The target was a bacterial HicA family toxin from a type II toxin-antitoxin system.

Target sequence: MNGRQFIARVRKWARSRNLEVRFVASEGAGSHGTLYAGGRRTTVKDRKKDIGKGLLAKMLTDLGIDREDF

Starting nanobody, numbered sequentially along the chain: EVQLVESGGGLVQPGGSLRLSCAASRFKIFYYNLYWVRQAPGKGLEWVSEIDAQDGSTKYPDSVKGRFTISRDNAKNTLYLQMNSLRPEDTAVYYCAADQTPLPSPSSFGSAAYRGQGTLVTVSS

Backbone model:
């Protein structure tokens, strides 16, 4: 999945958990930014590019998302 | 229903110690920035401590730095404040709070997603 699809998937995950999701684009950088789920956060390097398997696992851990619930 | 409950307040002599607890229910503190604030008699609210949801980093005002320690136990869903070398000016009602976004000032306590009812700490001879 690409970064844009990841953000959308996190928003879906968060709805049933009463957690707010925000994306804050980094200054001067194209698709780069920070995704927040509640008080937790992860970096999204490029919303247009596919996320590698290892990076996806790290991003889910950062946000406290169980892969089985994603 | 009450979702944050403070305990551990009481009367203590100057130089003494207390440990406050803040038990959370119906939400997981893991996803929240966590705070202690206090209100001395006739005074406004003051930050006492905060802990970041993600990395667990902590902040303290100079008035308590080196004497107070915030901590959390995500497994017990509980926030703590260890208070050492207590002084009469530490006398206040102590509140815990939780919010998904950073609270910019002590006056934001009233808009935090979750707030406790307070526990009284009296430091007196």

All structures and binding outcomes described here came from computational prediction, and none was measured.

The first step changed the binder's CDR1 by Tyr31→Leu, and the predicted outcome was a large loss of affinity. The tyrosine had rested against target Trp13, Leu19, Arg40 and Gly64, with a hydrogen bond to the Gly64 backbone and a main-chain hydrogen bond to Gly39. With leucine, the binder could not be placed reliably on the target. Leucine lacks both the flat ring and the hydroxyl, which suggested that this site needed more than a hydrophobic side chain. The starting design remained the running best.

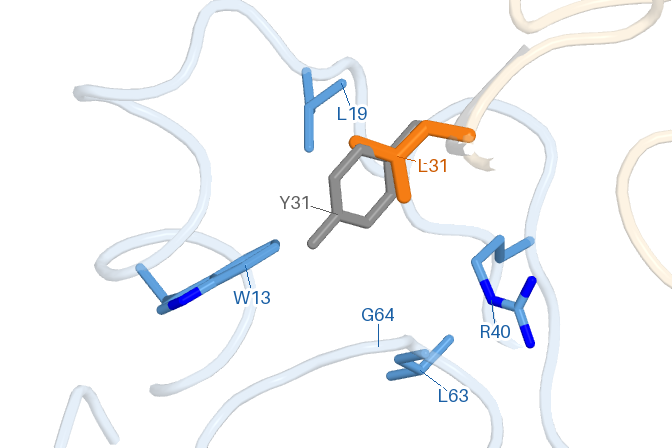
Tyr31→Leu overlaid on the earlier pose, with the old side chain in gray, the new in orange, and target Trp13, Leu19, Arg40 and Gly64 in blue. Throughout, dashed lines are the polar contacts of just the one model drawn; the description keeps to bonds found in a majority of the models.

There was reason to expect that Tyr31→Met made binding much weaker than in the running best. No dependable pose replaced the tyrosine's contacts. Methionine can bend to fit a hydrophobic surface, but flexibility was apparently no substitute for an aromatic face with a polar tip. Tyr31 stayed.

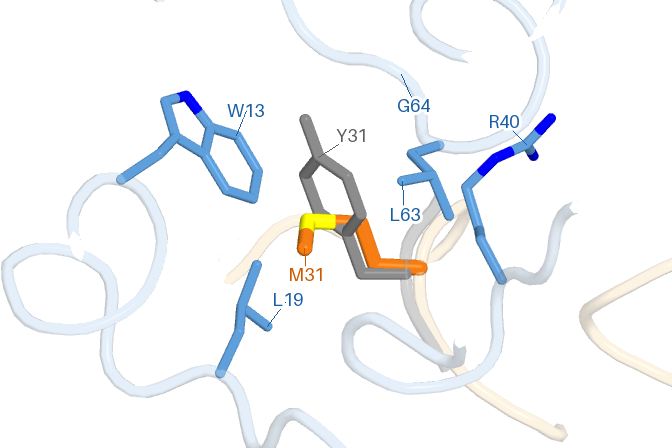
Tyr31→Met overlaid on the earlier pose, beside target Trp13, Leu19, Arg40 and Gly64.

With Gln100→Arg in CDR3, predicted affinity sank far below the running best. The glutamine had hydrogen-bonded to the backbone of target Asn18 and Glu20 while lying against Leu19 and Gly38. A neutral amide suits exposed backbone because it can both donate and accept hydrogen bonds. The longer, charged arginine may have fitted these loops poorly, although its complex was too uncertain to show how, and it was dropped.

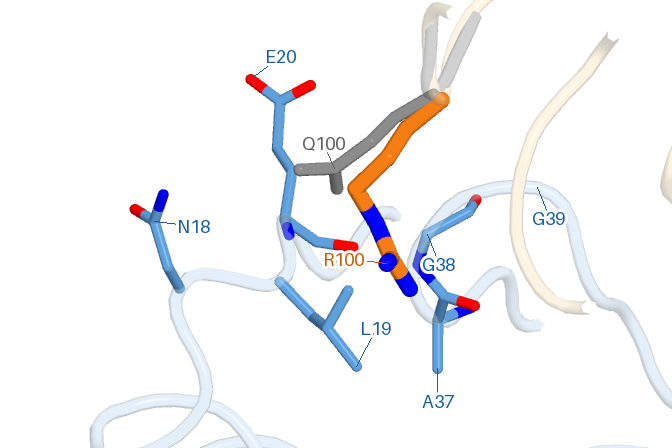
Gln100→Arg overlaid on the earlier pose, near target Asn18, Leu19, Glu20 and Gly38.

At the same position, Gln100→Ser had a roughly neutral influence on modelled binding. Serine gave up the glutamine's bonds to the target backbone and its contact with Leu19, but stayed against Gly38 and made its own hydrogen bond to Glu20. A small polar residue thus seemed an adequate substitute. It offered no advantage, and glutamine was kept.

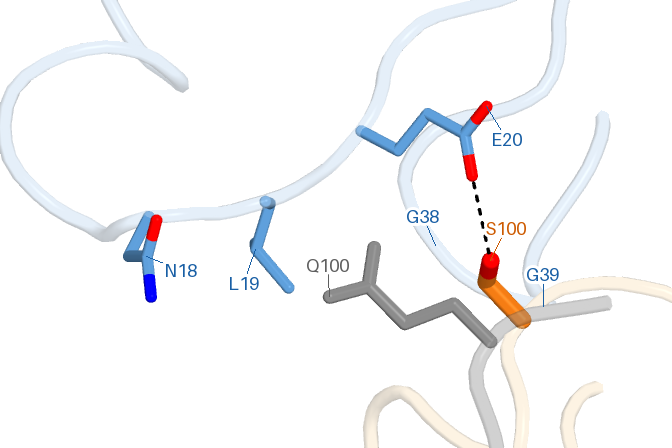
Gln100→Ser with target Asn18, Leu19, Glu20 and Gly38.

For Ser111→Lys, farther along CDR3, the predicted outcome was a gain of affinity. Neither side chain made lasting contact with the target, so the contacts did not explain the improvement. The change was carried forward in a new running best.

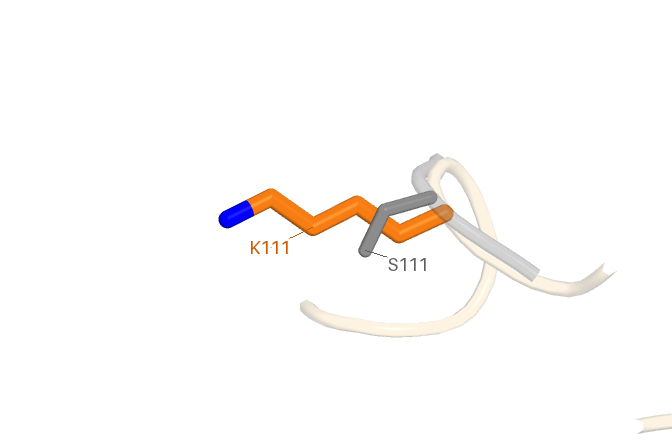
Ser111→Lys, with no target residue near enough to be drawn.

Gln100→Lys was expected to make binding much weaker than in this new running best. The glutamine had still been bonded to the backbone of target Asn18 and Glu20, whereas the lysine variant had no trustworthy placement and was set aside. As with arginine, a long cation seemed ill suited to the site, even with the acidic Glu20 close by.

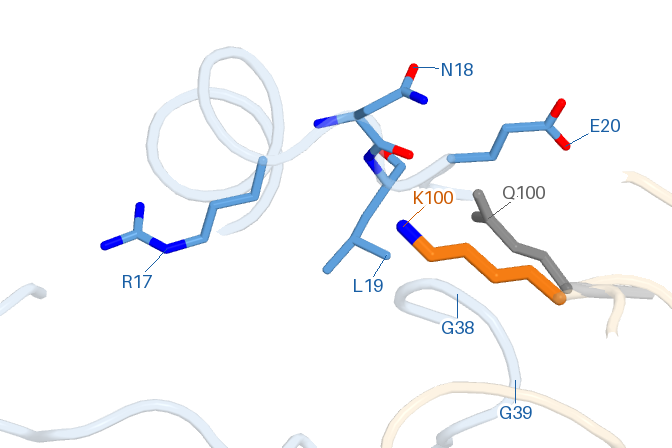
Gln100→Lys overlaid on the earlier pose, near target Arg17, Asn18, Leu19 and Glu20.

The computed affinity of the Gln54→Tyr variant, altered in CDR2, fell far below the running best. Gln54 had lain along target Arg40 and Arg41 and hydrogen-bonded to the Arg41 backbone. Tyrosine left the binding arrangement unresolved. Aromatic rings often stack well on arginine, but a rigid ring here could probably not reproduce the amide's approach to the main chain. Gln54 was retained.

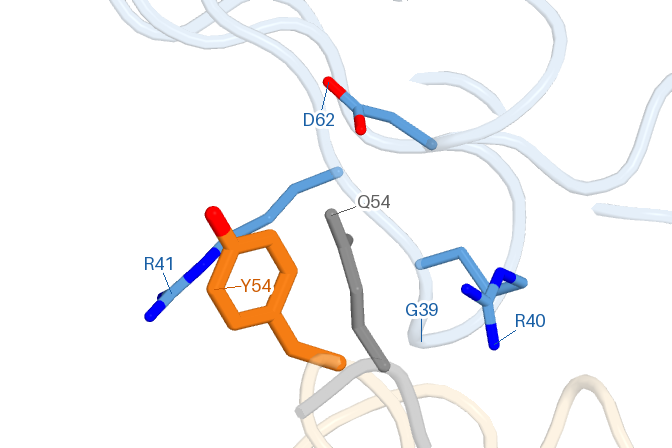
Gln54→Tyr with target Gly39, Arg40, Arg41 and Asp62.

Within CDR1, Phe30→Trp disfavored predicted binding. Phenylalanine had touched target Arg40 and Gly64, while tryptophan kept only the contact with Arg40. Elsewhere, a salt bridge between binder Asp55 and target Arg41 disappeared. The larger ring may have shifted how the binder sat against these arginines, and the change was not kept.

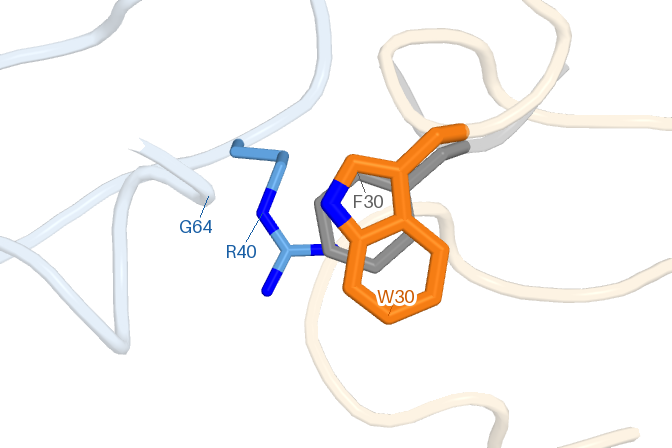
Phe30→Trp with target Arg40 and Gly64.

The next step, Asp99→Gly in CDR3, brought a predicted gain of affinity. Neither residue engaged the target steadily, and the neighboring binder Gln100 even lost its hydrogen bond to the backbone of target Asn18. Removing a charge or freeing the loop's main chain might have helped, but the contacts gave no clear reason. The running best now carried both Gly99 and Lys111.

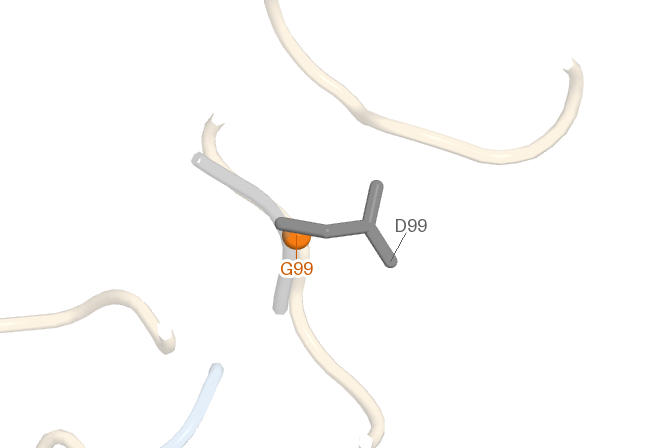
Asp99→Gly, with no target residue within drawing distance.

Tried again on this background, Gln100→Lys was expected to make binding weaker. This time a pose emerged, in which lysine hydrogen-bonded to target Asn18 and paired main chain to main chain with Glu20. The glutamine's packing against Leu19, Glu20 and Gly38 was gone, however, and binder Tyr31 no longer leaned on target Arg40. A new contact between binder Thr101 and target Glu20 apparently did not make up the difference, and the running best stood.

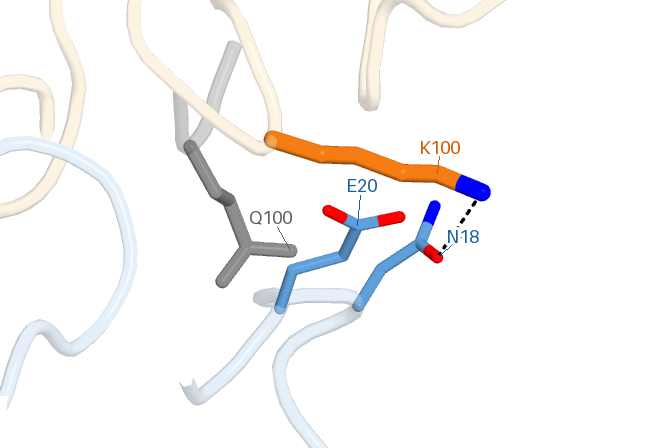
Gln100→Lys with the earlier binder overlaid on the new pose, beside target Asn18 and Glu20.

When Gln100→Arg was also repeated, predicted affinity dropped below the running best. Arginine lay against target Glu20 and formed a salt bridge with it, but lost the bond to its backbone and the contacts with Leu19 and Gly38. It also brought positive charge close to target Arg22. Repulsion and the poorer fit plausibly outweighed the new ion pair, so glutamine stayed.

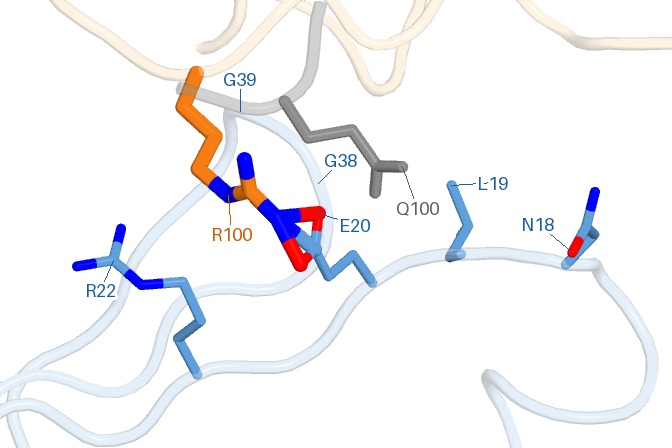
Gln100→Arg with target Leu19, Glu20, Arg22 and Gly38.

Shortening the amide by Gln100→Asn had little influence on computed binding. Asparagine remained against target Glu20 and Gly38, without the Leu19 contact or the hydrogen bond to the Glu20 backbone. Together with serine, it suggested that the position tolerated compact, neutral polar residues and did not depend on that particular bond. The running best was unchanged.

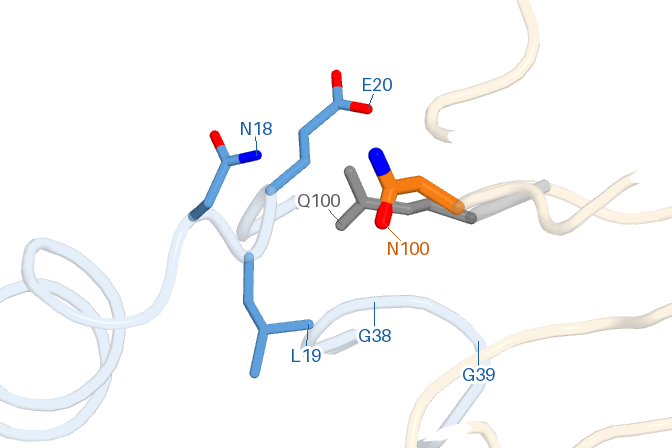
Gln100→Asn with target Asn18, Leu19, Glu20 and Gly38.

For Gln54→Leu, the predicted outcome was a loss of affinity. Leucine touched target Arg41 and Asp62, but the contact with Arg40 and the hydrogen bond to the Arg41 backbone were lost. A hydrocarbon side chain cannot make such a bond, and packing alone seemed insufficient on this polar patch. The change was discarded.

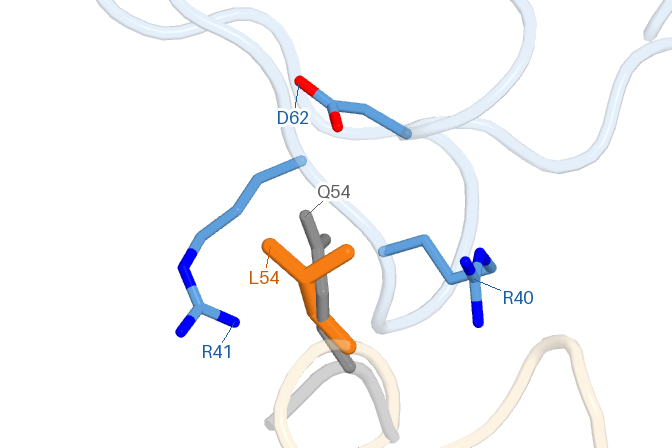
Gln54→Leu with target Arg40, Arg41 and Asp62.

There was reason to expect that Thr101→Gly in CDR3 made binding neither stronger nor weaker. Threonine had only grazed target Arg22, while glycine formed a main-chain hydrogen bond with target Gly38. The cost of ordering a more flexible loop may have offset that bond. Thr101 remained in the running best.

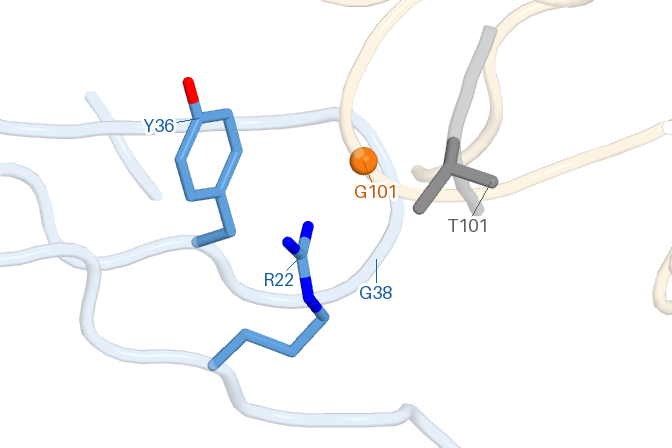
Thr101→Gly with target Arg22, Tyr36 and Gly38.

The modelled affinity of the Asn33→Tyr variant sank far below the running best. This CDR1 asparagine had made only glancing contact with target Gly39, yet its replacement left no credible pose. A position that contributes little contact can still have little spare room, and the ring may have crowded the target loop. Asn33 was kept.

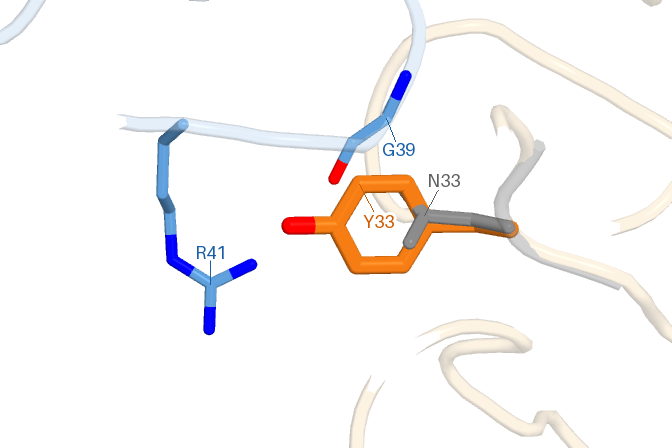
Asn33→Tyr overlaid on the earlier pose, near target Gly39 and Arg41.

Within CDR2, Asp52→Trp strongly disfavored predicted binding. Aspartate had formed a salt bridge with target Arg41, which tryptophan merely brushed. Binder Asp55 also lost its salt bridge to Arg41, and binder Tyr31 its contact with target Arg40. Exchanging a small anion for a bulky neutral ring appeared both to remove charge pairing and to disturb the surrounding interface. Asp52 stayed.

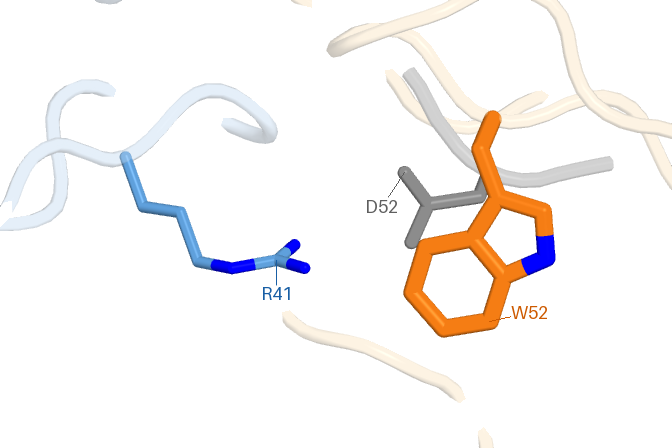
Asp52→Trp with target Arg41.

For Gln54→Asp, the prediction was a large loss of affinity. An acid might have seemed a natural partner for target Arg40 and Arg41, where glutamine had lain, but no reliable complex emerged. Aspartate is shorter, its carboxylate cannot donate a hydrogen bond, and it would have added negative charge near binder Asp52 and Asp55 and target Asp62. Any of these could have contributed, though the missing amide was common to all the replacements tried here. Glutamine was again retained.

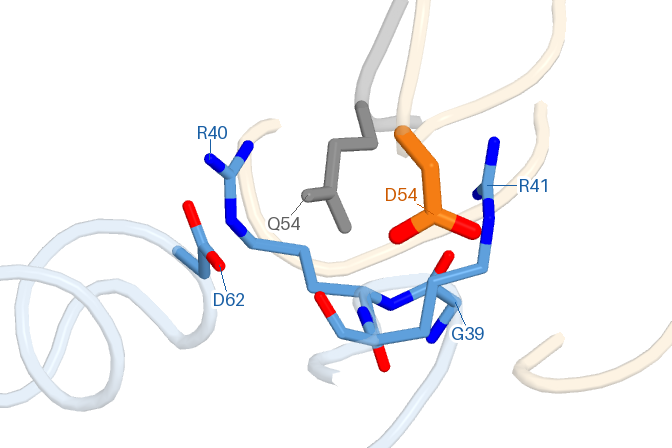
Gln54→Asp overlaid on the earlier pose, near target Arg40, Arg41 and Asp62.

Tyr114→Thr in CDR3 was expected to leave binding about as strong as before. The tyrosine's faint contact with target Asn18 vanished, while binder Gln100 regained its hydrogen bond to the Asn18 backbone. Either these differences balanced or neither mattered much. The change was not carried forward.

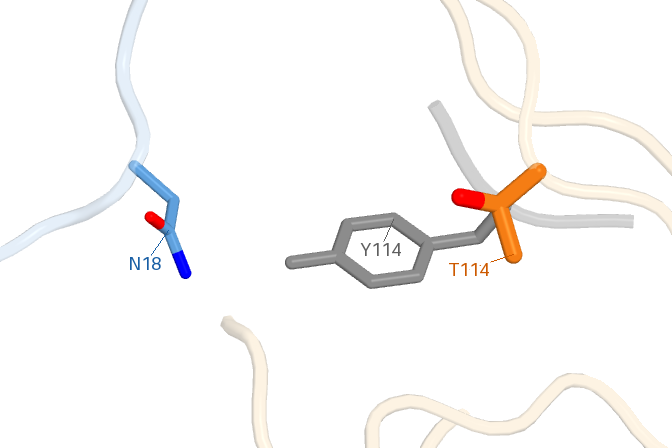
Tyr114→Thr with target Asn18.

With Phe30→Met in CDR1, predicted affinity rose above the running best. The ring's packing against target Arg40 and Gly64 gave way to a hydrogen bond between the methionine's backbone and Arg40. Since the bulkier tryptophan had fared worse, a slimmer, flexible side chain may have allowed the main chain a better approach to the arginine. The change was kept.

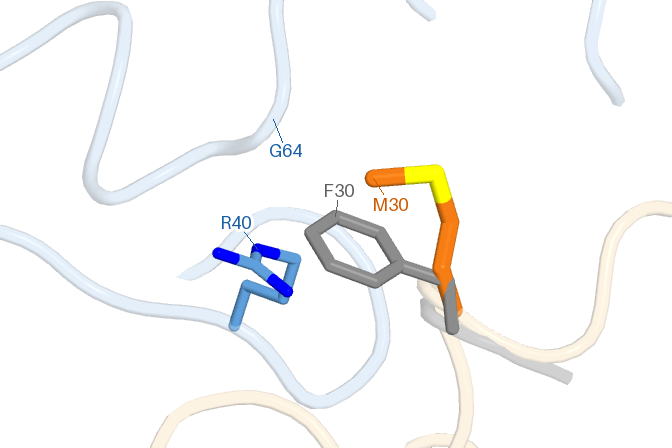
Phe30→Met with target Arg40 and Gly64.

The best design overall combined Phe30→Met, Asp99→Gly and Ser111→Lys. It was predicted to bind far better than the starting nanobody, and its interface was modelled with confidence.

Final sequence: EVQLVESGGGLVQPGGSLRLSCAASRFKIMYYNLYWVRQAPGKGLEWVSEIDAQDGSTKYPDSVKGRFTISRDNAKNTLYLQMNSLRPEDTAVYYCAAGQTPLPSPSSFGKAAYRGQGTLVTVSS

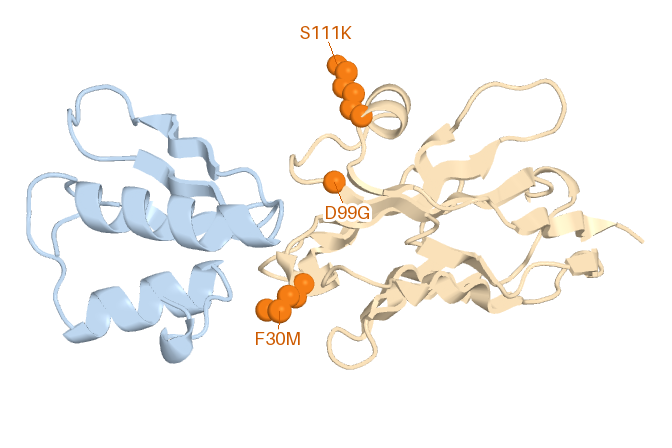
The whole final complex, with the target in pale blue, the binder in pale orange and the side chains that differ from the start as orange spheres.

The predictions favored a binder that gripped the target's Gly39, Arg40 and Arg41 with CDR1 and CDR2. Binder position 31 called for tyrosine, whose ring lay against target Trp13, Leu19 and Arg40, with binder Tyr32 also covering Leu19. In CDR2, Asp52 and Asp55 supplied negative charge for target Arg41, Ala53 sat against target Gly39, and the neutral amide of Gln54 reached the Arg41 backbone. Binder position 30 did better with methionine than with either aromatic residue, and position 100 accepted glutamine, asparagine or serine. Gly99 and Lys111 were favored without steady contact, for reasons that remained unclear.

The changes to avoid in the binder, by the same predictions, were leucine or methionine at 31, tryptophan at 30 or 52, tyrosine at 33, an aromatic, aliphatic or acidic replacement at 54, and a long cation at 100. At both 54 and 100, a neutral polar side chain suited this target better than a charge opposite to that of a nearby target residue.